# Designing an antibody Fv against a Hyphomicrobium aryl-sulfate sulfotransferase

The target, an aryl-sulfate sulfotransferase from an unclassified Hyphomicrobium, or possibly one domain of it, has the sequence: MSRPVKRSFSLRGHQTSISLEQPFWDALKDAAEKEGKTPAAIVAEIDEARGDSGLSGAVRMWILDYFRRRRALEDYNGGNRD

The starting binder is an antibody Fv with these heavy and light variable domains: VH: DVQLQESGPSLVKPSQTLSLTCSVTGDSVISGDWSWIRKFPGNRLEYMGYVNIQGIIVYNPSLKSRISITRDTSKNQYYLDLNSVTTEDTATYYCANYLLLYWGQGTLVTVSA VL: DIVLTQSPATLSVTPGNSVSLSCRASQSVENYFHWYQQKSHESPRLLIKAASTRLSGIPSRFSGSGSGTDFTLSINSVETEDFGMYFCQQSADTIDTFGGGTKLEIK

Here is the predicted structure of the unmutated complex.
Amino acid sequence: MSRPVKRSFSLRGHQTSISLEQPFWDALKDAAEKEGKTPAAIVAEIDEARGDSGLSGAVRMWILDYFRRRRALEDYNGGNRD
Amino acid sequence: DVQLQESGPSLVKPSQTLSLTCSVTGDSVISGDWSWIRKFPGNRLEYMGYVNIQGIIVYNPSLKSRISITRDTSKNQYYLDLNSVTTEDTATYYCANYLLLYWGQGTLVTVSA
Amino acid sequence: DIVLTQSPATLSVTPGNSVSLSCRASQSVENYFHWYQQKSHESPRLLIKAASTRLSGIPSRFSGSGSGTDFTLSINSVETEDFGMYFCQQSADTIDTFGGGTKLEIK
Repeated sequence: MSRPVKRSFSLRGHQTSISLEQPFWDALKDAAEKEGKTPAAIVAEIDEARGDSGLSGAVRMWILDYFRRRRALEDYNGGNRD
Repeated sequence: DVQLQESGPSLVKPSQTLSLTCSVTGDSVISGDWSWIRKFPGNRLEYMGYVNIQGIIVYNPSLKSRISITRDTSKNQYYLDLNSVTTEDTATYYCANYLLLYWGQGTLVTVSA
Repeated sequence: DIVLTQSPATLSVTPGNSVSLSCRASQSVENYFHWYQQKSHESPRLLIKAASTRLSGIPSRFSGSGSGTDFTLSINSVETEDFGMYFCQQSADTIDTFGGGTKLEIK
């Protein structure tokens, strides 16, 4: 299991840090590219929506939902690639 | 076969909370991904939000301060709460899976003094 | 938001004739695009998924075409059971959006 990697962002004037394992950083980067956004922009959207949950956990959960939904849409639209 | 059935009040007063239930049969509510959609007079459809199998919730940003979607595994139901309703929330409300393959019959909710 | 614009709003047709319904997206949705039929007092029914894939049980007179931003639903030899509302829907964005609908009615 990869160790969490800490990175800092400026979100709405506040310095905020999140810690994610490298595969999650890679997945966040991939999602951002697909959405035409920066990773920071996605984290900001998650932060705005998350309520009381911790930001690192909220980002992991968002990543999980994002790729699961895309997989489900691909299966729904055309069938399995595997 | 998965079947979805909406239930709740047909009339709600302005400023109150609209509360609807979707009863799921043929599948477990914790094993699927579930959504709420509404159809306004004039045939405009709006996707309100969903809860996925992991309990992650996504709301339409236009509703995010007013909407809540929750699940109850013991009753095999999921719920919509919409706070602070106005007459503009008058619509037919549908439950559906989040990819919109399976739909309930819909329930008309009128918001009126 | 991705805006879907359907045209025409109403389409009058004599049974037996063929029609095409149009939907245009404000940005590319690739093939994350679907067509629904809704008859009076019924819930929407999925006809065509992924722009062009007809669901099992949907008559072969229905077909979909297009990709990206411009999509068409074609109905060859309209039958009386086909009258009702038709909606396009995109699933490319996290929150789906729908077109305003086309009412197919008897001429």

Numbering runs sequentially along each chain and follows no antibody scheme. Binder residues are marked heavy or light, and all others belong to the target.

The site is mostly helical. At the start, the heavy chain makes polar contacts with D65 and R68, while light CDR-L3 meets R69 and lies near E35. Further along, heavy CDR-H3 and the light chain cover A72, L73 and the loop residue Y76.

All structures and binding outcomes here are computed predictions, and none has been checked by experiment. Each trial is compared with the baseline, the best design up to that point.

## 1. Light D93N/T94Q

In CDR-L3, light D93 makes a backbone hydrogen bond to R69 but sits near the like charge of E35, and light T94 only grazes R69. With both swaps, predicted affinity rises, and the pair enters the baseline.

The pose shifts. Light N93 rests against E35, light Q94 lies on W62 and makes backbone hydrogen bonds with E35 and R69, and heavy Y47 gains a hydrogen bond to R69. Relief of repulsion and glutamine's longer reach may both contribute.

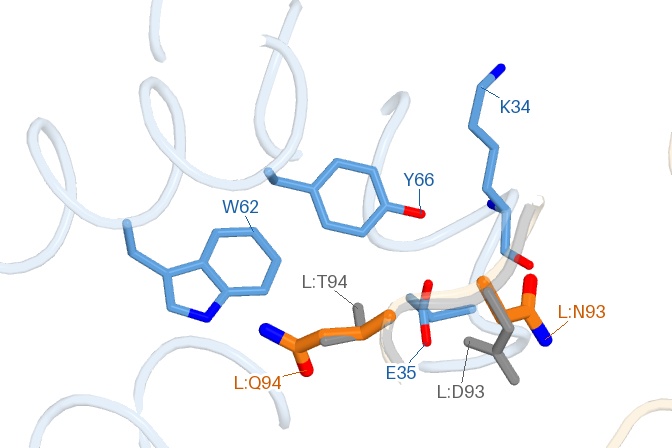
Light D93N/T94Q near target K34, E35, W62 and Y66, with the old binder laid onto the new pose, old side chains gray, new ones orange and target residues blue. Only one of the repeated predictions is pictured each time, with dashes for its possible hydrogen bonds; the discussion ignores those that don't recur across predictions.

## 2. Heavy L99I

Heavy L99, in CDR-H3, contacts A72 in the baseline. Isoleucine here is predicted to strengthen binding, and the swap is kept.

Heavy I99 touches both A72 and L73, although light L55 loses contact with Y76. Branching closer to the backbone probably fits this hydrophobic patch more snugly without adding volume.

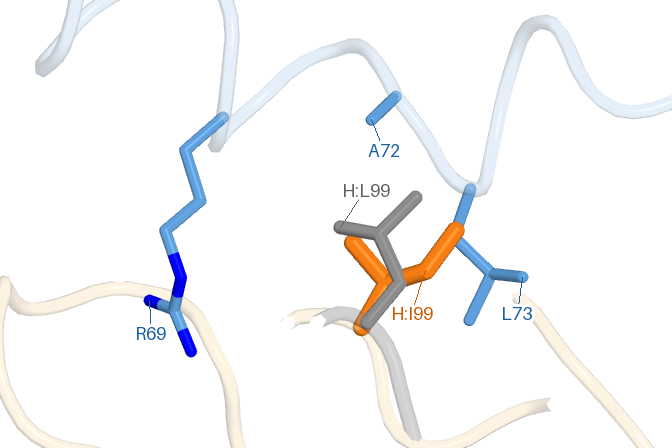
Heavy L99I beside target R69, A72 and L73.

## 3. Heavy Y50F and light S56T

Heavy Y50, in CDR-H2, hydrogen-bonds to D65 and lies against both D65 and R69, whereas light S56 has no lasting target contact. The variant is expected to be a much weaker binder and is discarded.

Heavy F50 retains only the R69 contact, and light T56 stays clear of the target. Heavy D33 now lies near the like charge of D65, and light D96 loses its salt bridge to R69. The missing hydroxyl is the likelier cause, though it is not tested alone.

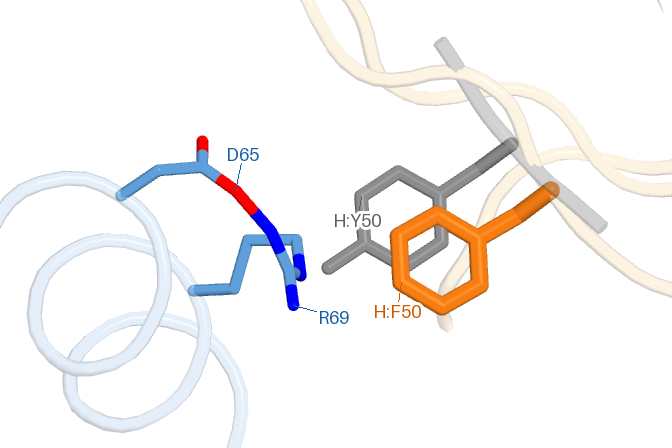
Heavy Y50F with target D65 and R69.

## 4. Heavy Y102F and light L55Y

Heavy Y102 just brushes Y76, and light L55 has no persistent contact. Predicted affinity is essentially unchanged by the two swaps, so the baseline stands.

Heavy F102 remains marginal, while light Y55 settles against Y76 and light E30 gains a salt bridge to R70. These additions bring no evident benefit, and the contacts do not explain why.

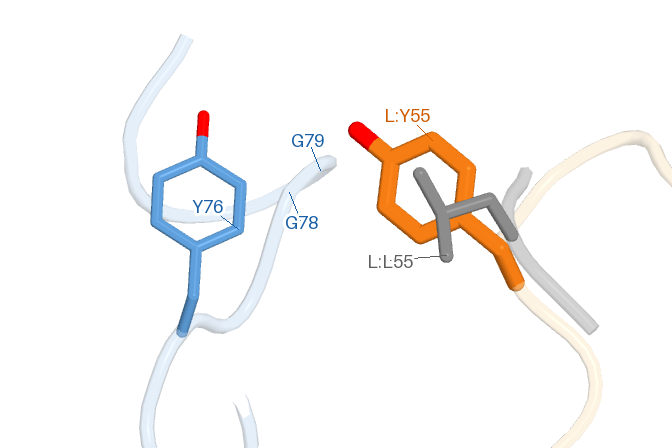
Light L55Y near target Y76, G78 and G79.

## 5. Light R54V

Light R54, in CDR-L2, does not regularly meet the target. Valine is expected neither to help nor to hurt, and it is not adopted.

Light V54 touches R81 and forms a backbone hydrogen bond with it, while light K49 and light S56 engage N80 and G79. These target residues lie at the end of the chain, where flexibility may make contacts worth little.

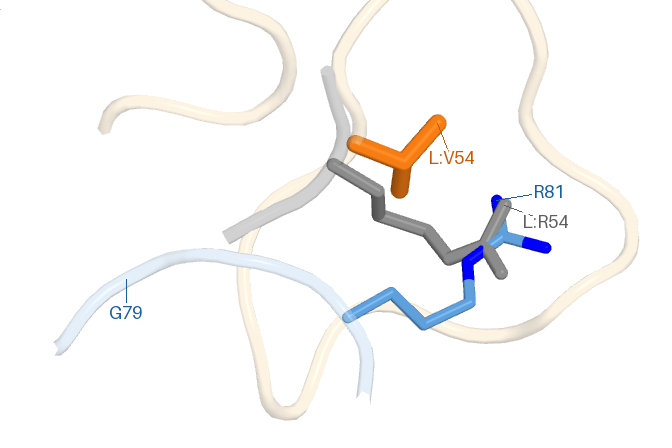
Light R54V with target G79 and R81.

## 6. Light D96E

Light D96, in CDR-L3, forms a salt bridge with R69. Lengthening it to glutamate is predicted to destabilize the complex, and aspartate stays.

The salt bridge survives, but heavy Y98 loses its hydrogen bonds to R68 and R69, and light Q94 loses its backbone bond to R69. The extra methylene probably disturbs the close arrangement around this arginine, so charge alone seems insufficient.

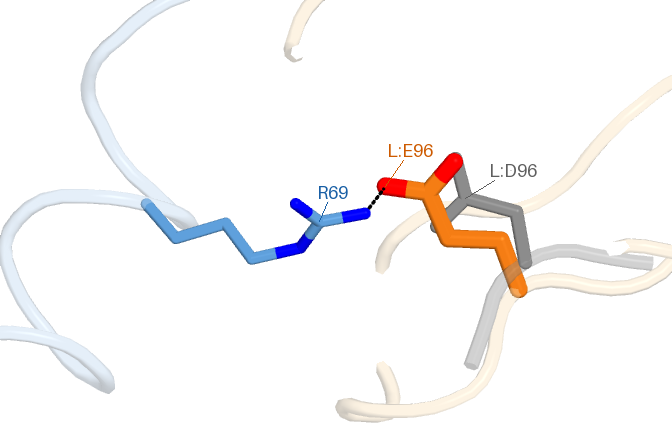
Light D96E beside target R69.

## 7. Heavy D33E/Y50K

Heavy D33, in CDR-H1, forms a salt bridge with R68, and heavy Y50 spans D65 and R69, hydrogen-bonding to the former. Predicted affinity falls sharply with these swaps, which are dropped.

The variant cannot be placed reliably on the target, so its contacts are unknown. Lysine could bring a positive charge near R69, and glutamate could be too long for the R68 bridge, but both explanations are conjecture.

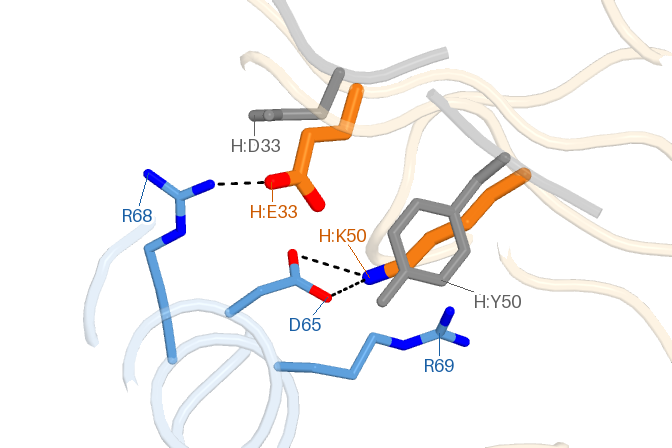
Heavy D33E/Y50K with target D65, R68 and R69.

## 8. Heavy Y98N

Heavy Y98, in CDR-H3, hydrogen-bonds to R68, lies against R69 and also makes a backbone hydrogen bond with R69. Asparagine is expected to hurt considerably, and the baseline keeps tyrosine.

Heavy N98 manages only a hydrogen bond to R69, and heavy D33 ends up near D65. A short amide apparently cannot replace a ring that covers one arginine while the residue also engages the other.

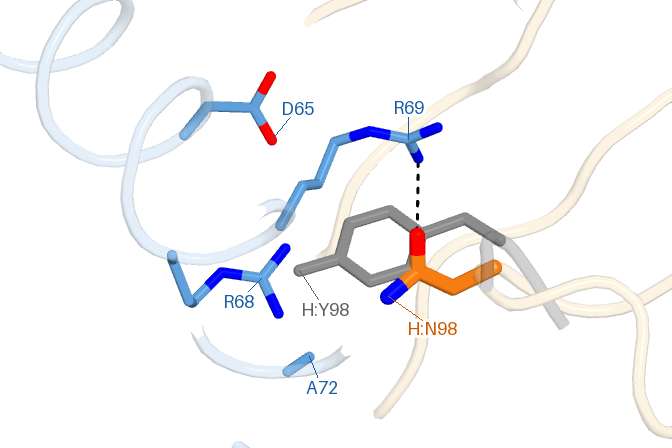
Heavy Y98N among target D65, R68, R69 and A72.

## 9. Light N93G

Light N93 rests against E35. Removing its side chain is predicted to weaken binding, so asparagine is retained.

Light G93 makes only glancing contact with E35, R69 and R70. Light Q94 loses its backbone bond to R69, and heavy N52 fits less closely against D65. Glycine probably gives up useful surface and loosens the loop.

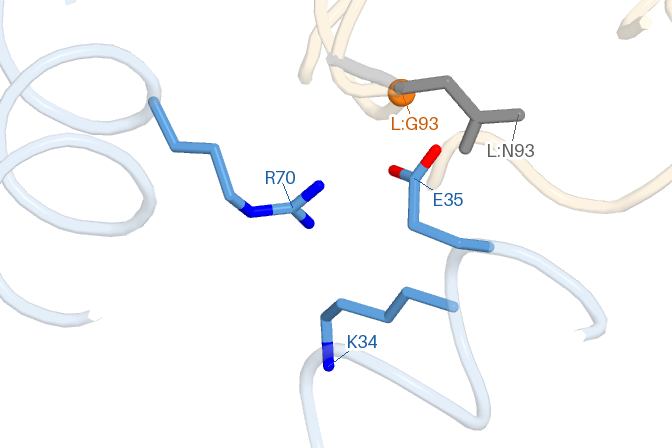
Light N93G near target K34, E35 and R70.

## 10. Heavy I99F and light E30Q

Heavy I99 covers A72 and L73, while light E30, in CDR-L1, skims R70. Together the swaps are predicted to destabilize the complex severely, and neither is kept.

The pose shifts, with heavy F99 on L73 and Y76 and light Q30 out of contact. The hydrogen bonds from heavy Y47 to R69 and from heavy Y98 to R68 disappear. The ring may be too bulky beside A72, though losing an acid near R70 could also matter.

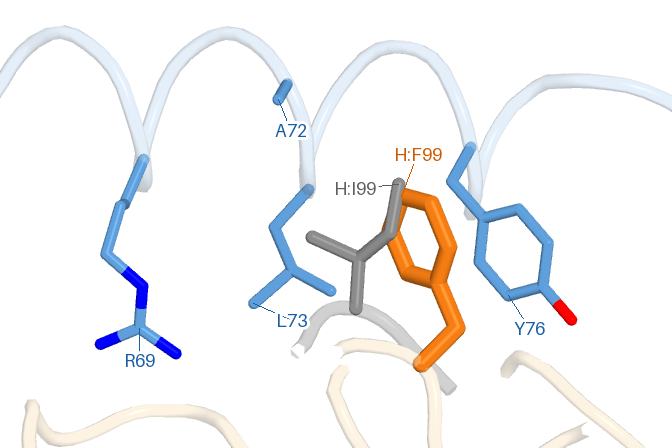
Heavy I99F with target R69, A72, L73 and Y76.

## 11. Heavy I99F and light T53H

Phenylalanine again replaces heavy I99 over A72 and L73, now alongside a swap at light T53, which has no regular target contact. This design is expected to be a weaker binder than the baseline and is set aside.

Light H53 touches N80 and hydrogen-bonds to its backbone, and heavy D33 and heavy Y50 gain polar contacts with R69. Yet the pose shifts again, heavy F99 moves to L73 and Y76, and the same heavy Y47 and heavy Y98 bonds are lost. The repetition suggests that the ring is responsible.

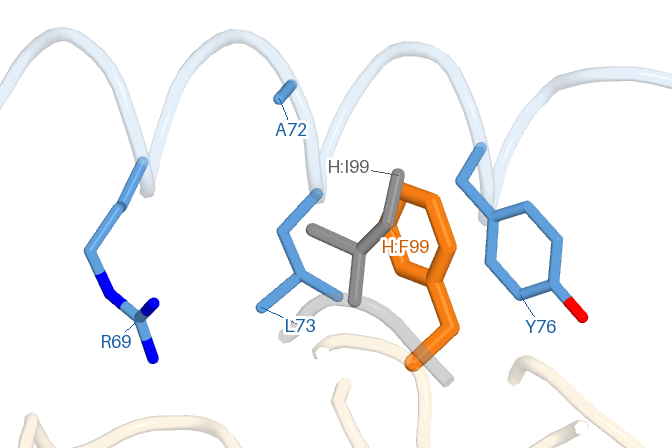
Heavy I99F, from the variant with light T53H, beside target R69, A72, L73 and Y76.

## 12. Heavy Y98E

An acid replaces heavy Y98, which hydrogen-bonds to both R68 and R69 and lies along the latter. Predicted affinity falls steeply, leaving the baseline in place.

Despite the neighboring arginines, heavy E98 forms no salt bridge and scarcely reaches R69 or A72. Heavy D33 gains a bridge to R69 but lies near D65, and light Q94 loses its R69 bond. As with asparagine, tyrosine's size and shape seem to be what is missing.

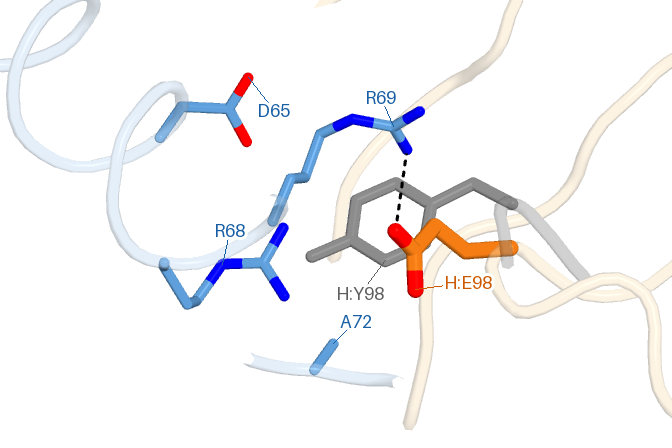
Heavy Y98E with target D65, R68, R69 and A72.

## 13. Heavy I56F/L101I

Heavy I56, in CDR-H2, touches M61, and heavy L101, in CDR-H3, touches Y76. The pair is predicted to stabilize the complex and joins the baseline.

Heavy F56 lies against W62 and D65, and heavy I101 reaches L73 as well as Y76. The M61 contacts of heavy position 56 and heavy Q54 are lost. Aromatic contact with W62 and fuller burial of L73 are both plausible gains, but their shares cannot be separated.

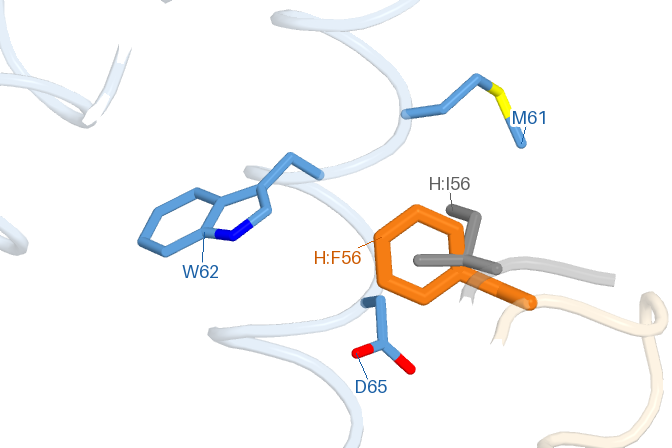
Heavy I56F near target M61, W62 and D65.

## 14. Heavy Y50D/N52R

Heavy Y50 and heavy N52 both hydrogen-bond to D65, and the tyrosine also lies against R69. Making both residues charged is expected to hurt, so the neutral pair remains.

Heavy D50 forms a salt bridge with R69, and heavy R52 forms one with D65. However, heavy R52 also presses against the like charge of R69, heavy D33 lies near D65, and heavy Y47 and heavy Y98 lose their arginine hydrogen bonds. Where opposite target charges sit this close, attracting one probably risks repelling the other.

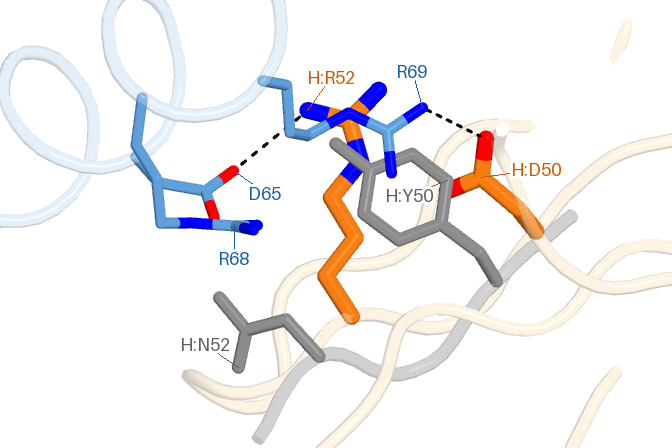
Heavy Y50D/N52R among target D65, R68 and R69.

## 15. Heavy I99Y and light Q27N

Heavy I99 sits on A72 and L73, and light Q27 makes no sustained contact. The combination is predicted to weaken binding and is not carried forward.

Light N27 remains off the interface. Heavy Y99 behaves like phenylalanine, meeting L73 and Y76 in a shifted pose, while heavy Y47 and heavy Y98 lose their arginine hydrogen bonds. Every aromatic variant at this position thus points to a problem of bulk.

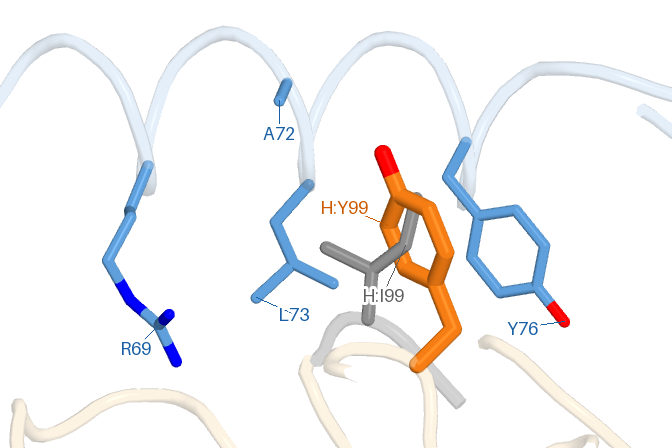
Heavy I99Y beside target R69, A72, L73 and Y76.

## 16. Light N93D

Light N93, which lies against E35, reverts to the starting aspartate. Predicted affinity falls, and the baseline keeps asparagine.

Light D93 again places a negative charge near E35, and heavy I101 and light K49 lose contact with L73. Because the two side chains are nearly the same size, repulsion is the likely cause. This suggests that light D93N contributed to the predicted gain in trial 1.

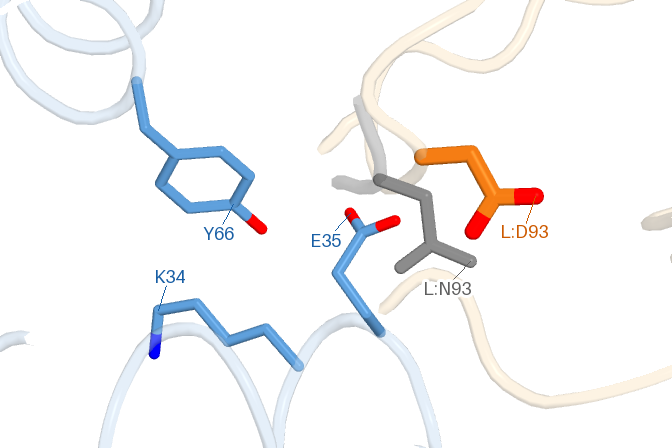
Light N93D with target K34, E35 and Y66.

## 17. Heavy N52A and light S91V

Heavy N52 hydrogen-bonds to D65, while light S91, in CDR-L3, only brushes R70. The result is expected to be a far weaker binder and is discarded.

No dependable binding arrangement emerges. Alanine cannot supply the side-chain hydrogen bond, and valine may crowd its loop, but either swap or both could be responsible.

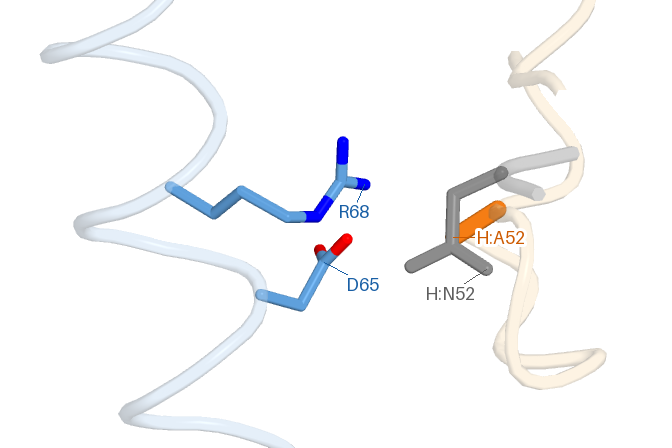
Heavy N52A with target D65 and R68.

## The resulting design

The best design comes from trial 13 and carries heavy I56F/L99I/L101I and light D93N/T94Q. It is expected to be a much stronger binder than the starting Fv, although confidence in its modelled interface is only moderate.

Its sequences are: VH: DVQLQESGPSLVKPSQTLSLTCSVTGDSVISGDWSWIRKFPGNRLEYMGYVNIQGFIVYNPSLKSRISITRDTSKNQYYLDLNSVTTEDTATYYCANYILIYWGQGTLVTVSA VL: DIVLTQSPATLSVTPGNSVSLSCRASQSVENYFHWYQQKSHESPRLLIKAASTRLSGIPSRFSGSGSGTDFTLSINSVETEDFGMYFCQQSANQIDTFGGGTKLEIK

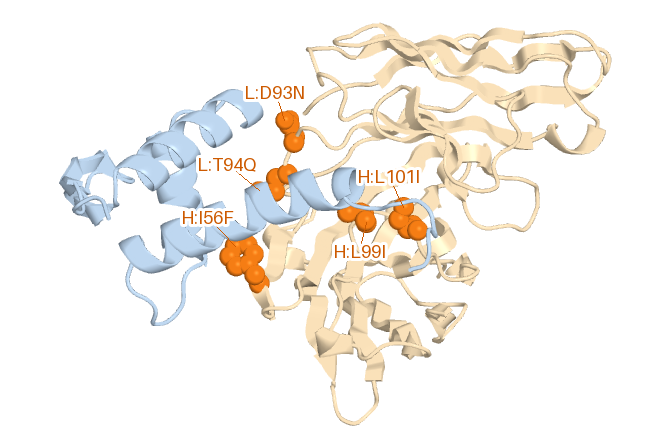
The whole final complex, with the target pale blue, the binder pale orange and side chains that differ from the start as orange spheres.

## What the target wants from a binder

The predictions favor a closely fitted polar core around D65, R68 and R69. Heavy Y50 and heavy N52 give D65 neutral hydrogen-bond donors, and heavy D33 pairs with R68. R69 is held by heavy Y47 and the short acid light D96, while heavy Y98 engages both arginines. The evidence is most direct for tyrosine at heavy 98 and aspartate at light 96, where swaps were made singly.

Around this core, the favored design places compact, branched side chains on A72, L73 and Y76, through isoleucines at heavy 99 and 101. W62 is met by heavy F56 and light Q94, and E35 is best faced by a neutral amide at light 93.

The predictions argue against aromatic rings at heavy 99, an acid or glycine at light 93, and replacing the neutral donors to D65 with charged or nonpolar residues. Extra contacts with the target's tail bring no predicted gain, and new salt bridges appear not to repay the loss of hydrogen bonds to R68 and R69.